Designing a minibinder against a sulfur carrier subunit

A phenylalanine on a strand offers its flat ring to the binder at this site, amid other hydrophobic side chains and several lysines. The target is the molybdopterin synthase sulfur carrier subunit from Alphaproteobacteria, and the binder is a helical protein of 94 residues. All structures and binding effects here are computed, so experiments might show something different.

Target sequence: MIIKYFSWVKDIVGKSEETISISPDIDTPEKLIDFLITKNEQYKKAFSKRATIKVAQNKIYISKSTKIKNDDEIAFFPPVTGG

Starting binder sequence: SEEELEIEKLRVQAMYIKGEAENLVDDGRREGLLSERELALLRRKAREAKGVIRRLLRYREIGVDVEAIKRWAERNLKIVDRIYDAFKRRRRAQ

Modelled complex:
């Protein structure tokens, strides 16, 4: 899985992109966030306001309950302002 | 509607263009200069950013209200042009 971070999410996580292999049980963005926040304090801080963070799967907006898989590209970024 | 879906795709594209351009800058600052490949990618992203604005203007021409997203896109994508111009000038100085 390729994970990309944009804007202030990137700034807090401290990286713009990473590649990880995830368990098949991590099959939603909500579960992926739960996994990421266990990695260190930077992830925990970045996702402390998870309700405000938007998710894209393969460059398409998705909900945090949408099914994802290990060969997806997932992006986390702040809300688009004005919208 | 199909217009709303297409505009949502443009919003995601704009976010990717900006974010990837910012990431190229971070890499270039680490190594002191952008490579030719990185400069070509940044030039492509500057062109793609202009394309997003043109597509939004076409939707405005047919009566779709795109003013909020267009203003957002203009603010966030003009940094891509500034980044490209800054690194292009630095390359010429060498």
């Amino acid at each position: 899985m390729i994970i990309k971070y944009f804007s202030w999410v990137k700034d807090i996580v401290g990286k713009s992109e990473e590649t990880i292999s995830i368990s098949p049980d991590i099959d939603t963005p909500e579960k992926l966030i739960d996994f990421l926040i266990t990695k260190n304090e930077q992830y925990k801080k970045a996702f402390s306001k998870r309700a405000t963070i938007k998710v894209a799967q393969n460059k398409i907006y998705i909900s945090k309950s949408t099914k994802i898989k290990n060969d997806d590209e997932i992006a986390f970024f702040p809300p688009v302002t004005g919208g | 509607s199909e217009e709303e879906l297409e505009i949502e795709k443009l919003r995601v594209q704009a976010m990717y263009i900006k974010g990837e351009a910012e990431n190229l800058v971070d890499d270039g600052r680490r190594e002191g200069l952008l490579s030719e490949r990185e400069l070509a990618l940044l030039r492509r992203k500057a062109r793609e950013a202009k394309g997003v604005i043109r597509r939004l203007l076409r939707y405005r021409e047919i009566g779709v209200d795109v003013e909020a997203i267009k203003r957002w896109a203009e603010r966030n994508l003009k940094i891509v042009d500034r980044i490209y111009d800054a690194f292009k000038r630095r390359r010429r100085a060498q």

The starting design is the first running best. On its helix 1, E8, R11 and V12 gather around target Y61, while M15, Y16 and E20 cover target F6. Every change below is in the binder.

What do R11L, D26E and W72F do together? The mutant ranks about level with the start and is not kept. Binder L11 and F72 still touch target V80, but position 11 lets go of target Y61, and the longer E26 loses the salt bridge to target K10. Those contacts seem dispensable in this setting.

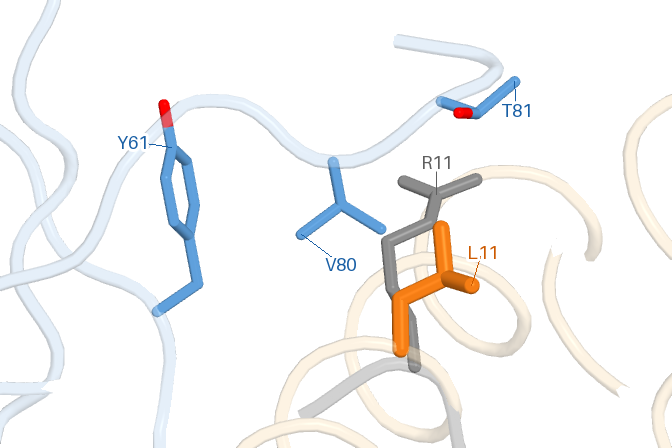
R11L near target Y61, V80 and T81, with the old side chain gray, the new one orange and target residues blue. Only one of the repeated predictions is pictured each time, with dashes for its possible hydrogen bonds; the description keeps to bonds found in a majority of the models.

How does a mutant with M15H, Y16M, K18Q and E22W compare? It ranks lower, with no reliable placement on the target. Binder M15 originally lies against target F6 and F77, and Y16 hydrogen bonds to target E73. A more polar histidine and the loss of the tyrosine plausibly undermine this patch, though no change is isolated.

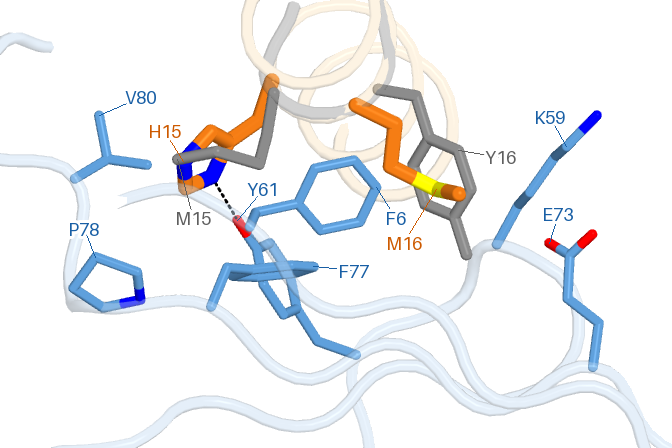
Y16M and M15H near target F6, K59, E73 and F77.

What follows from E8D, G19S, E20I and E22R? Predicted binding is weaker, and the bound arrangement is uncertain. Isoleucine cannot make binder E20's salt bridge to target K4, and aspartate at 8 has less reach toward target Y61, but the cause remains open.

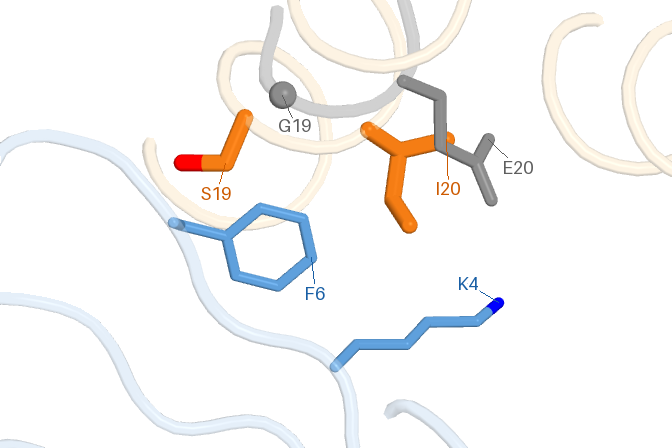
E20I and G19S beside target K4 and F6.

How do E8P, R11W, Y16K and N23S fare? They underperform badly in silico, leaving no dependable pose. Proline may distort binder helix 1, and lysine replaces the ring of Y16 with a positive charge where that ring meets target F6, K59 and A75.

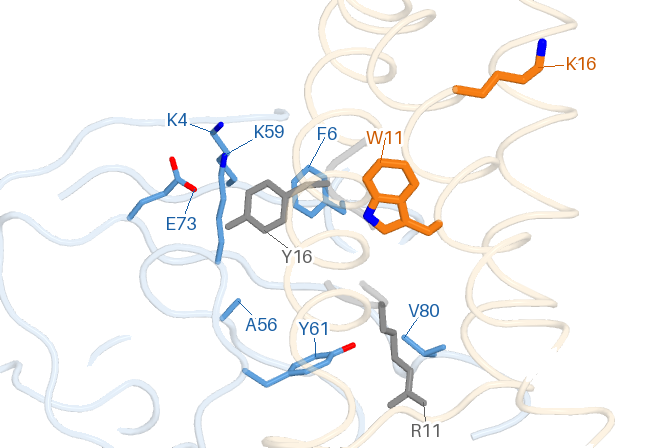
Y16K and R11W, laid onto the earlier design's pose, near target F6, K59, Y61 and V80.

What is the effect of V12M, Y16L and E20K? The predicted effect is negative, and the binder's position is unresolved. Leucine cannot supply binder Y16's hydrogen bond to target E73, while lysine at 20 may be repelled by its former partner, target K4.

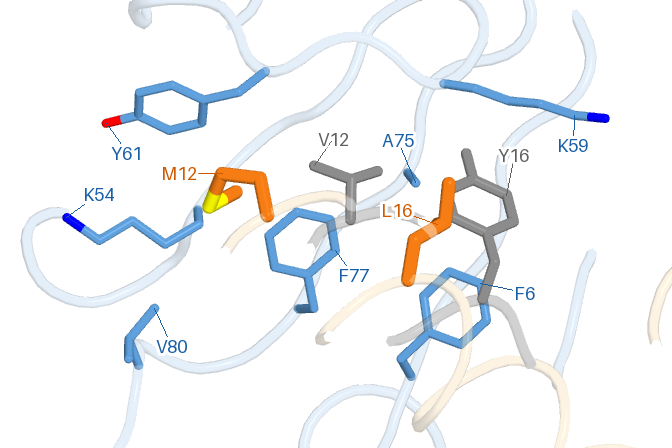
Y16L and V12M near target F6, K59, Y61 and F77.

Where does a mutant with E8M, R11I, E20L and A73L rank? It ranks lower, without a trustworthy pose. Hydrophobic residues replace charged ones that face target Y61, V80 and K4, and binder position 73 has no steady contact to begin with. The contacts do not reveal which change is responsible.

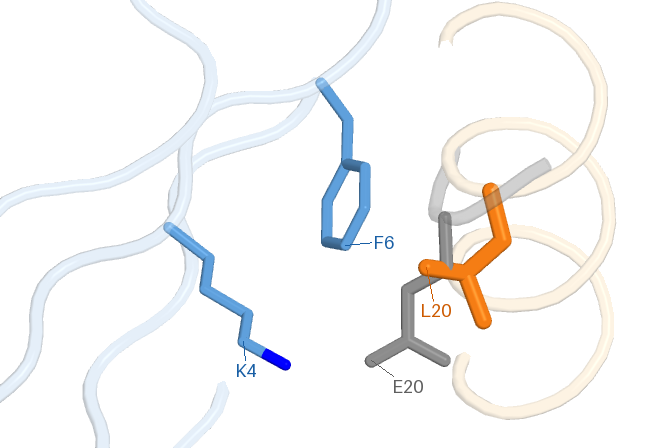
E20L beside target K4 and F6.

What happens with Y16A, A68P and W72L? The set is expected to reduce affinity, and no clear binding mode emerges. Alanine removes the binder ring that spans target F6, K59 and A75, probably leaving a gap. Proline may also disturb helix 3, whose W72 rests on target V80 in the start.

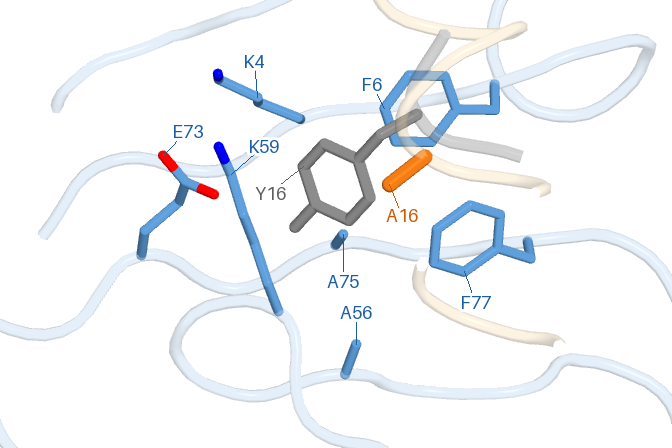
Y16A among target F6, K59, E73 and A75.

How do M15L, G19Y and W72F affect the design? Its rank is essentially unchanged, so the start remains the running best. Binder L15 leaves target F6 and F77 for V80, while Y19 covers both rings from a position where glycine offers almost nothing. The tyrosine may be compensating for the methionine. Binder F72 has no steady contact.

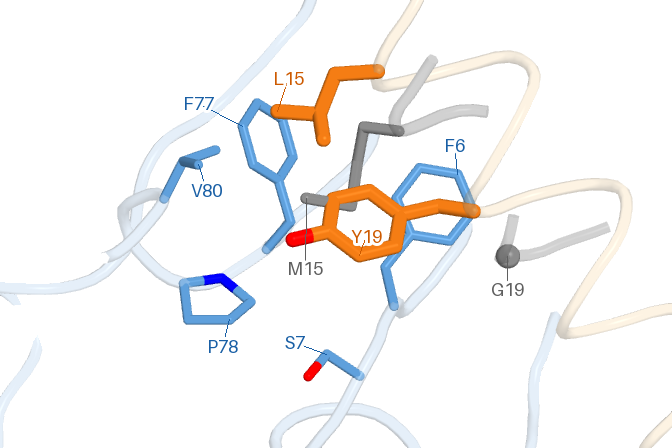
M15L and G19Y near target F6, S7, F77 and V80.

What comes of E8K, V12F and E20L? Predicted binding is far stronger, and all three changes enter the running best. The pose shifts: binder F12 sits against target K54, Y61 and F77, K8 stays on target Y61, and L20 keeps target F6 but forfeits the salt bridge. Binder Y16 gains a hydrogen bond to target K4, L57 replaces W72 on target V80, and L77 meets target K59. Better overall seating may explain the gain, which cannot be assigned to one change.

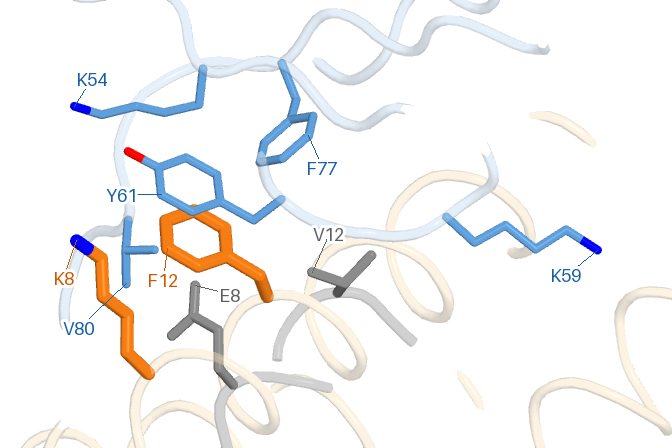
V12F and E8K near target K54, K59, Y61 and F77.

How do F12Y, Y84N and K88N perform on this background? The mutant ranks far lower. Binder Y12 keeps target Y61 but loses target K54 and F77. On helix 3, the short asparagines give up Y84's hydrogen bond and K88's salt bridge to target E17, so either region could account for the drop.

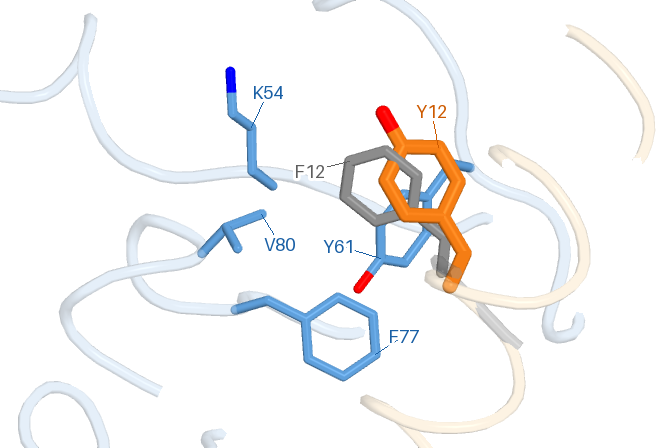
F12Y near target K54, Y61 and F77.

What about Y16F, D27T and Y84K? The predicted effect is strongly negative, with no settled pose. Phenylalanine lacks the hydroxyl that links binder Y16 to target K4 and E73. The other changes replace hydrogen bond partners of target S16 and E17, suggesting that these polar links matter collectively.

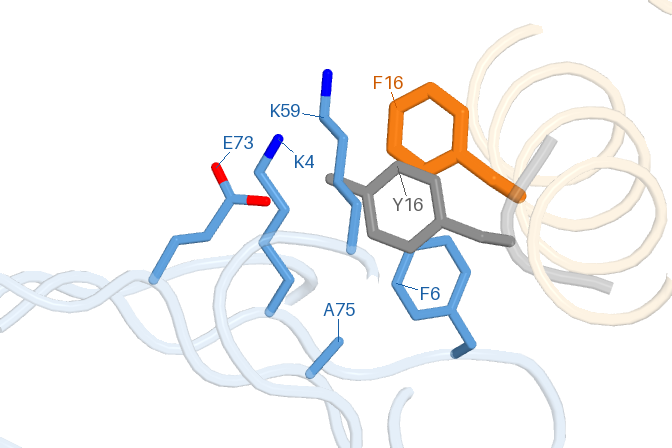
Y16F among target K4, F6, K59 and E73.

How does a mutant carrying R11V, N23Q, L57T and K88N do? It greatly underperforms the running best in silico. Binder Q23 keeps the hydrogen bond to the target Y5 backbone and even adds contacts, and V11 still touches target V80. However, T57 only grazes that valine, and N88 loses the salt bridge to target E17. These losses may outweigh the additions.

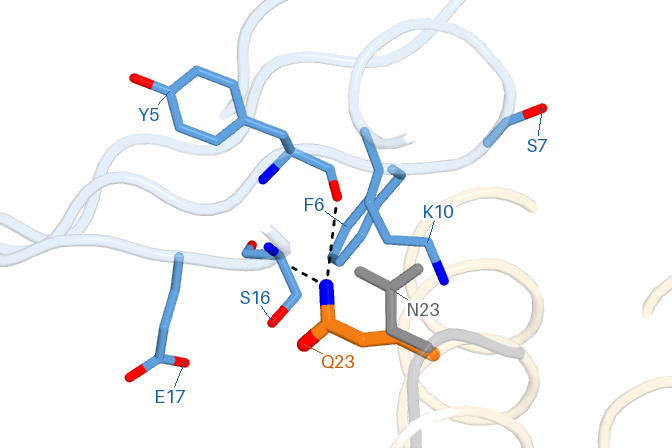
N23Q near target Y5, F6 and S16.

What do K8W, M15Y and R54Y bring? Predicted binding is weaker. Binder W8 stays on target Y61, Y15 adds target P78, and Y54 makes no steady contact. Binder F12 shifts among its neighbors and L57 comes off target V80, so the bulkier rings may alter how the helices sit.

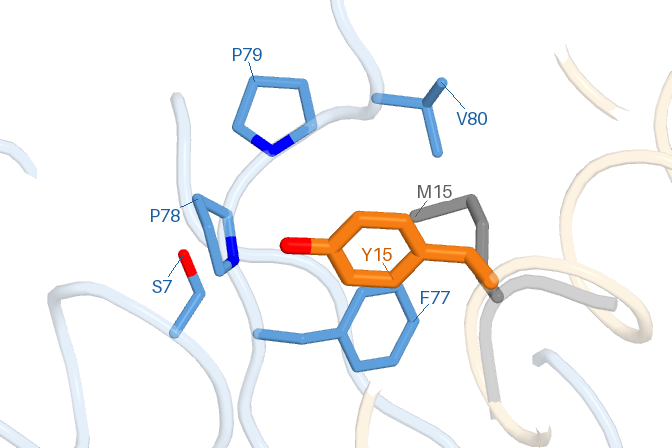
M15Y near target F77, P78 and V80.

Where do F12L, R54V, L77Q and K88Y leave the design? It ranks lower. Binder L12 retains target Y61 and F77 but not K54, and Q77 still lies along target K59. Binder Y88 touches target E17 without pairing with its charge, which is one plausible cost.

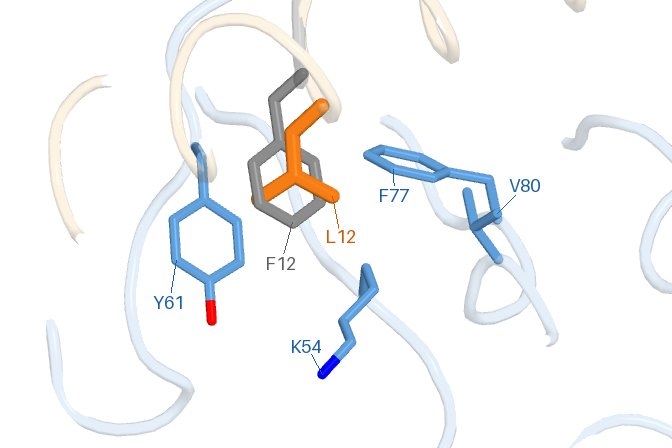
F12L near target K54, Y61 and F77.

What results from K8A, D27E, I53M and L77F? They are expected to reduce affinity sharply. Binder E27 preserves the hydrogen bond to target S16, and the new phenylalanine stays on target K59. Binder A8 no longer reaches target Y61, however, and L57 loses target V80, pointing to lost packing as a possible cause.

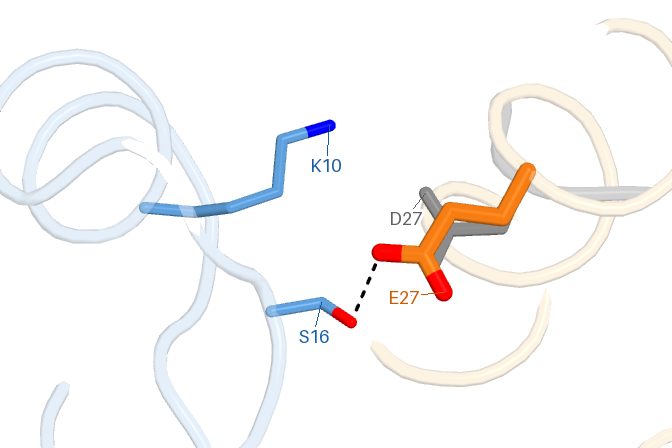
D27E beside target K10 and S16.

How do F12L, L20R and Y84I turn out? The mutant ranks far lower and cannot be placed with confidence. Arginine brings a charge to the binder position covering target F6, near the like charge of target K4. Isoleucine cannot reproduce binder Y84's hydrogen bond to target E17. Both may contribute, along with the smaller side chain at 12.

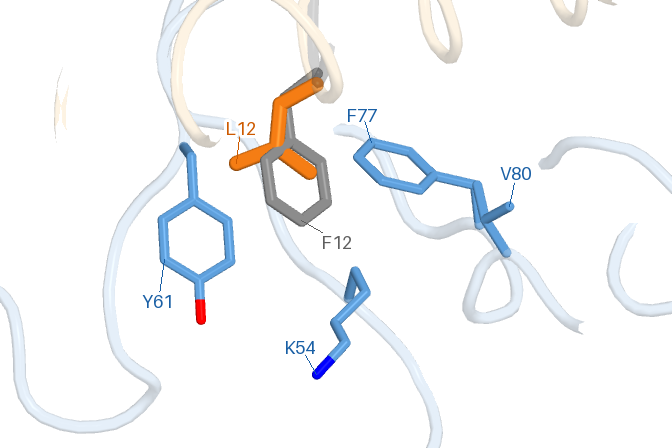
F12L with target K54, Y61, F77 and V80.

What is predicted for F12W, N23E and R54N? Computed binding is much weaker, and the pose is in doubt. Tryptophan may crowd target Y61 and F77. Glutamate, unlike binder N23, has no side-chain hydrogen bond donor, which could matter beside the target Y5 backbone.

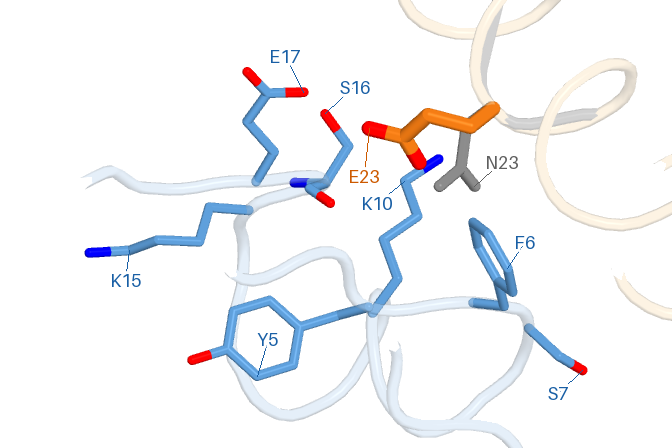
N23E, laid onto the earlier design's pose, near target Y5, F6 and S16.

How do K8L, F12V, A73L and E74R compare? The mutant outperforms the running best in silico and replaces it. Binder L8 lies on target Y61, and the restored V12 touches target Y61 and F77, so a ring at 12 is not required. Binder K9, Y16 and N23 gain contacts with target Y61, F77 and F6, respectively. Binder L73 and R74 have no steady target contact, so any contribution from them is probably indirect.

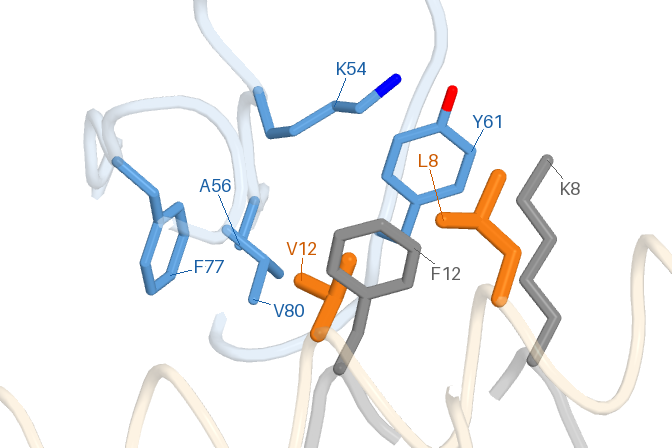
F12V and K8L near target K54, Y61 and F77.

What do K9M, D26Q, D27L and D81W do? Their predicted effect is large and negative. Binder Q26 turns a salt bridge with target K10 into a hydrogen bond, and W81 trades one with target K59 for packing. Binder L27 and Y16 lose hydrogen bonds to target S16 and K4, respectively, and M9 only brushes target Y61. The target's lysines appear to favor acidic partners here.

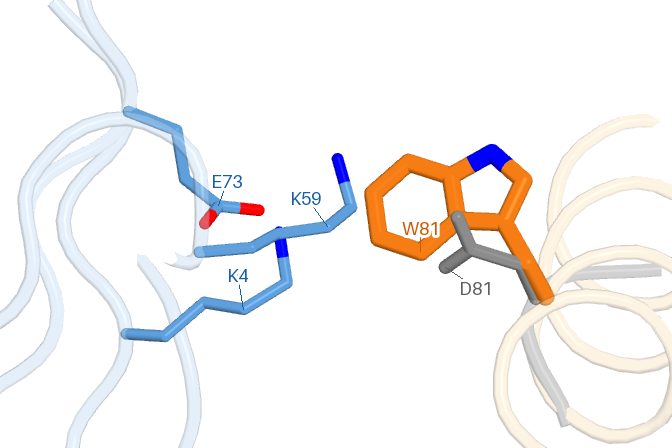
D81W near target K4, K59 and E73.

The best design overall carries E8L, E20L, A73L and E74R relative to the start. It ranks far higher than the start, and its interface is predicted with confidence.

Final binder sequence: SEEELEILKLRVQAMYIKGLAENLVDDGRREGLLSERELALLRRKAREAKGVIRRLLRYREIGVDVEAIKRWLRRNLKIVDRIYDAFKRRRRAQ

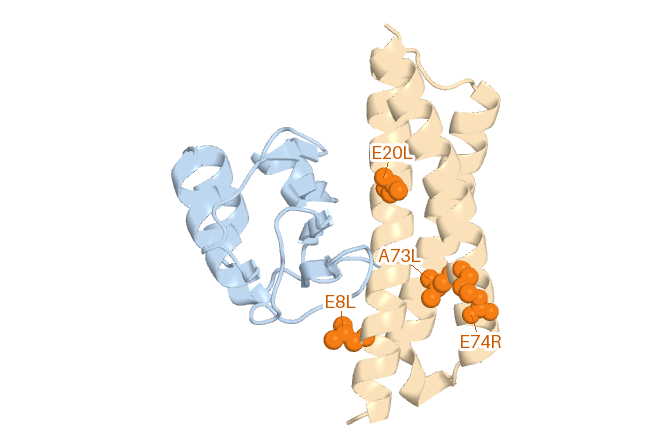
The final complex, with the target pale blue, the binder pale orange and side chains that differ from the start as orange spheres.

The predictions favor a binder that covers target F6, Y61, F77 and V80 with mostly medium-sized hydrophobic side chains: L8, V12, M15 and L20 on helix 1, and I53 and L57 on helix 2. Binder K9 and R11 add packing beside them. At the center, they favor tyrosine at 16, with its ring on target F6 and F77 and its hydroxyl bonded to target K4 and E73. Every mutant that replaces it ranks lower, though always with other changes. Position 12 accepts valine or phenylalanine, and L20 appears in both losing and winning mutants, so context matters.

Around this core, the favored partners are polar: binder N23 for the target Y5 backbone, D27 for target S16, the acids D26 and D81 for target K10 and K59, and Y84 and K88 for target E17. The predictions disfavor combinations that strip these polar links, put positive charge at binder positions 16 or 20, withdraw packing at 8 or 57, or place proline in the helices.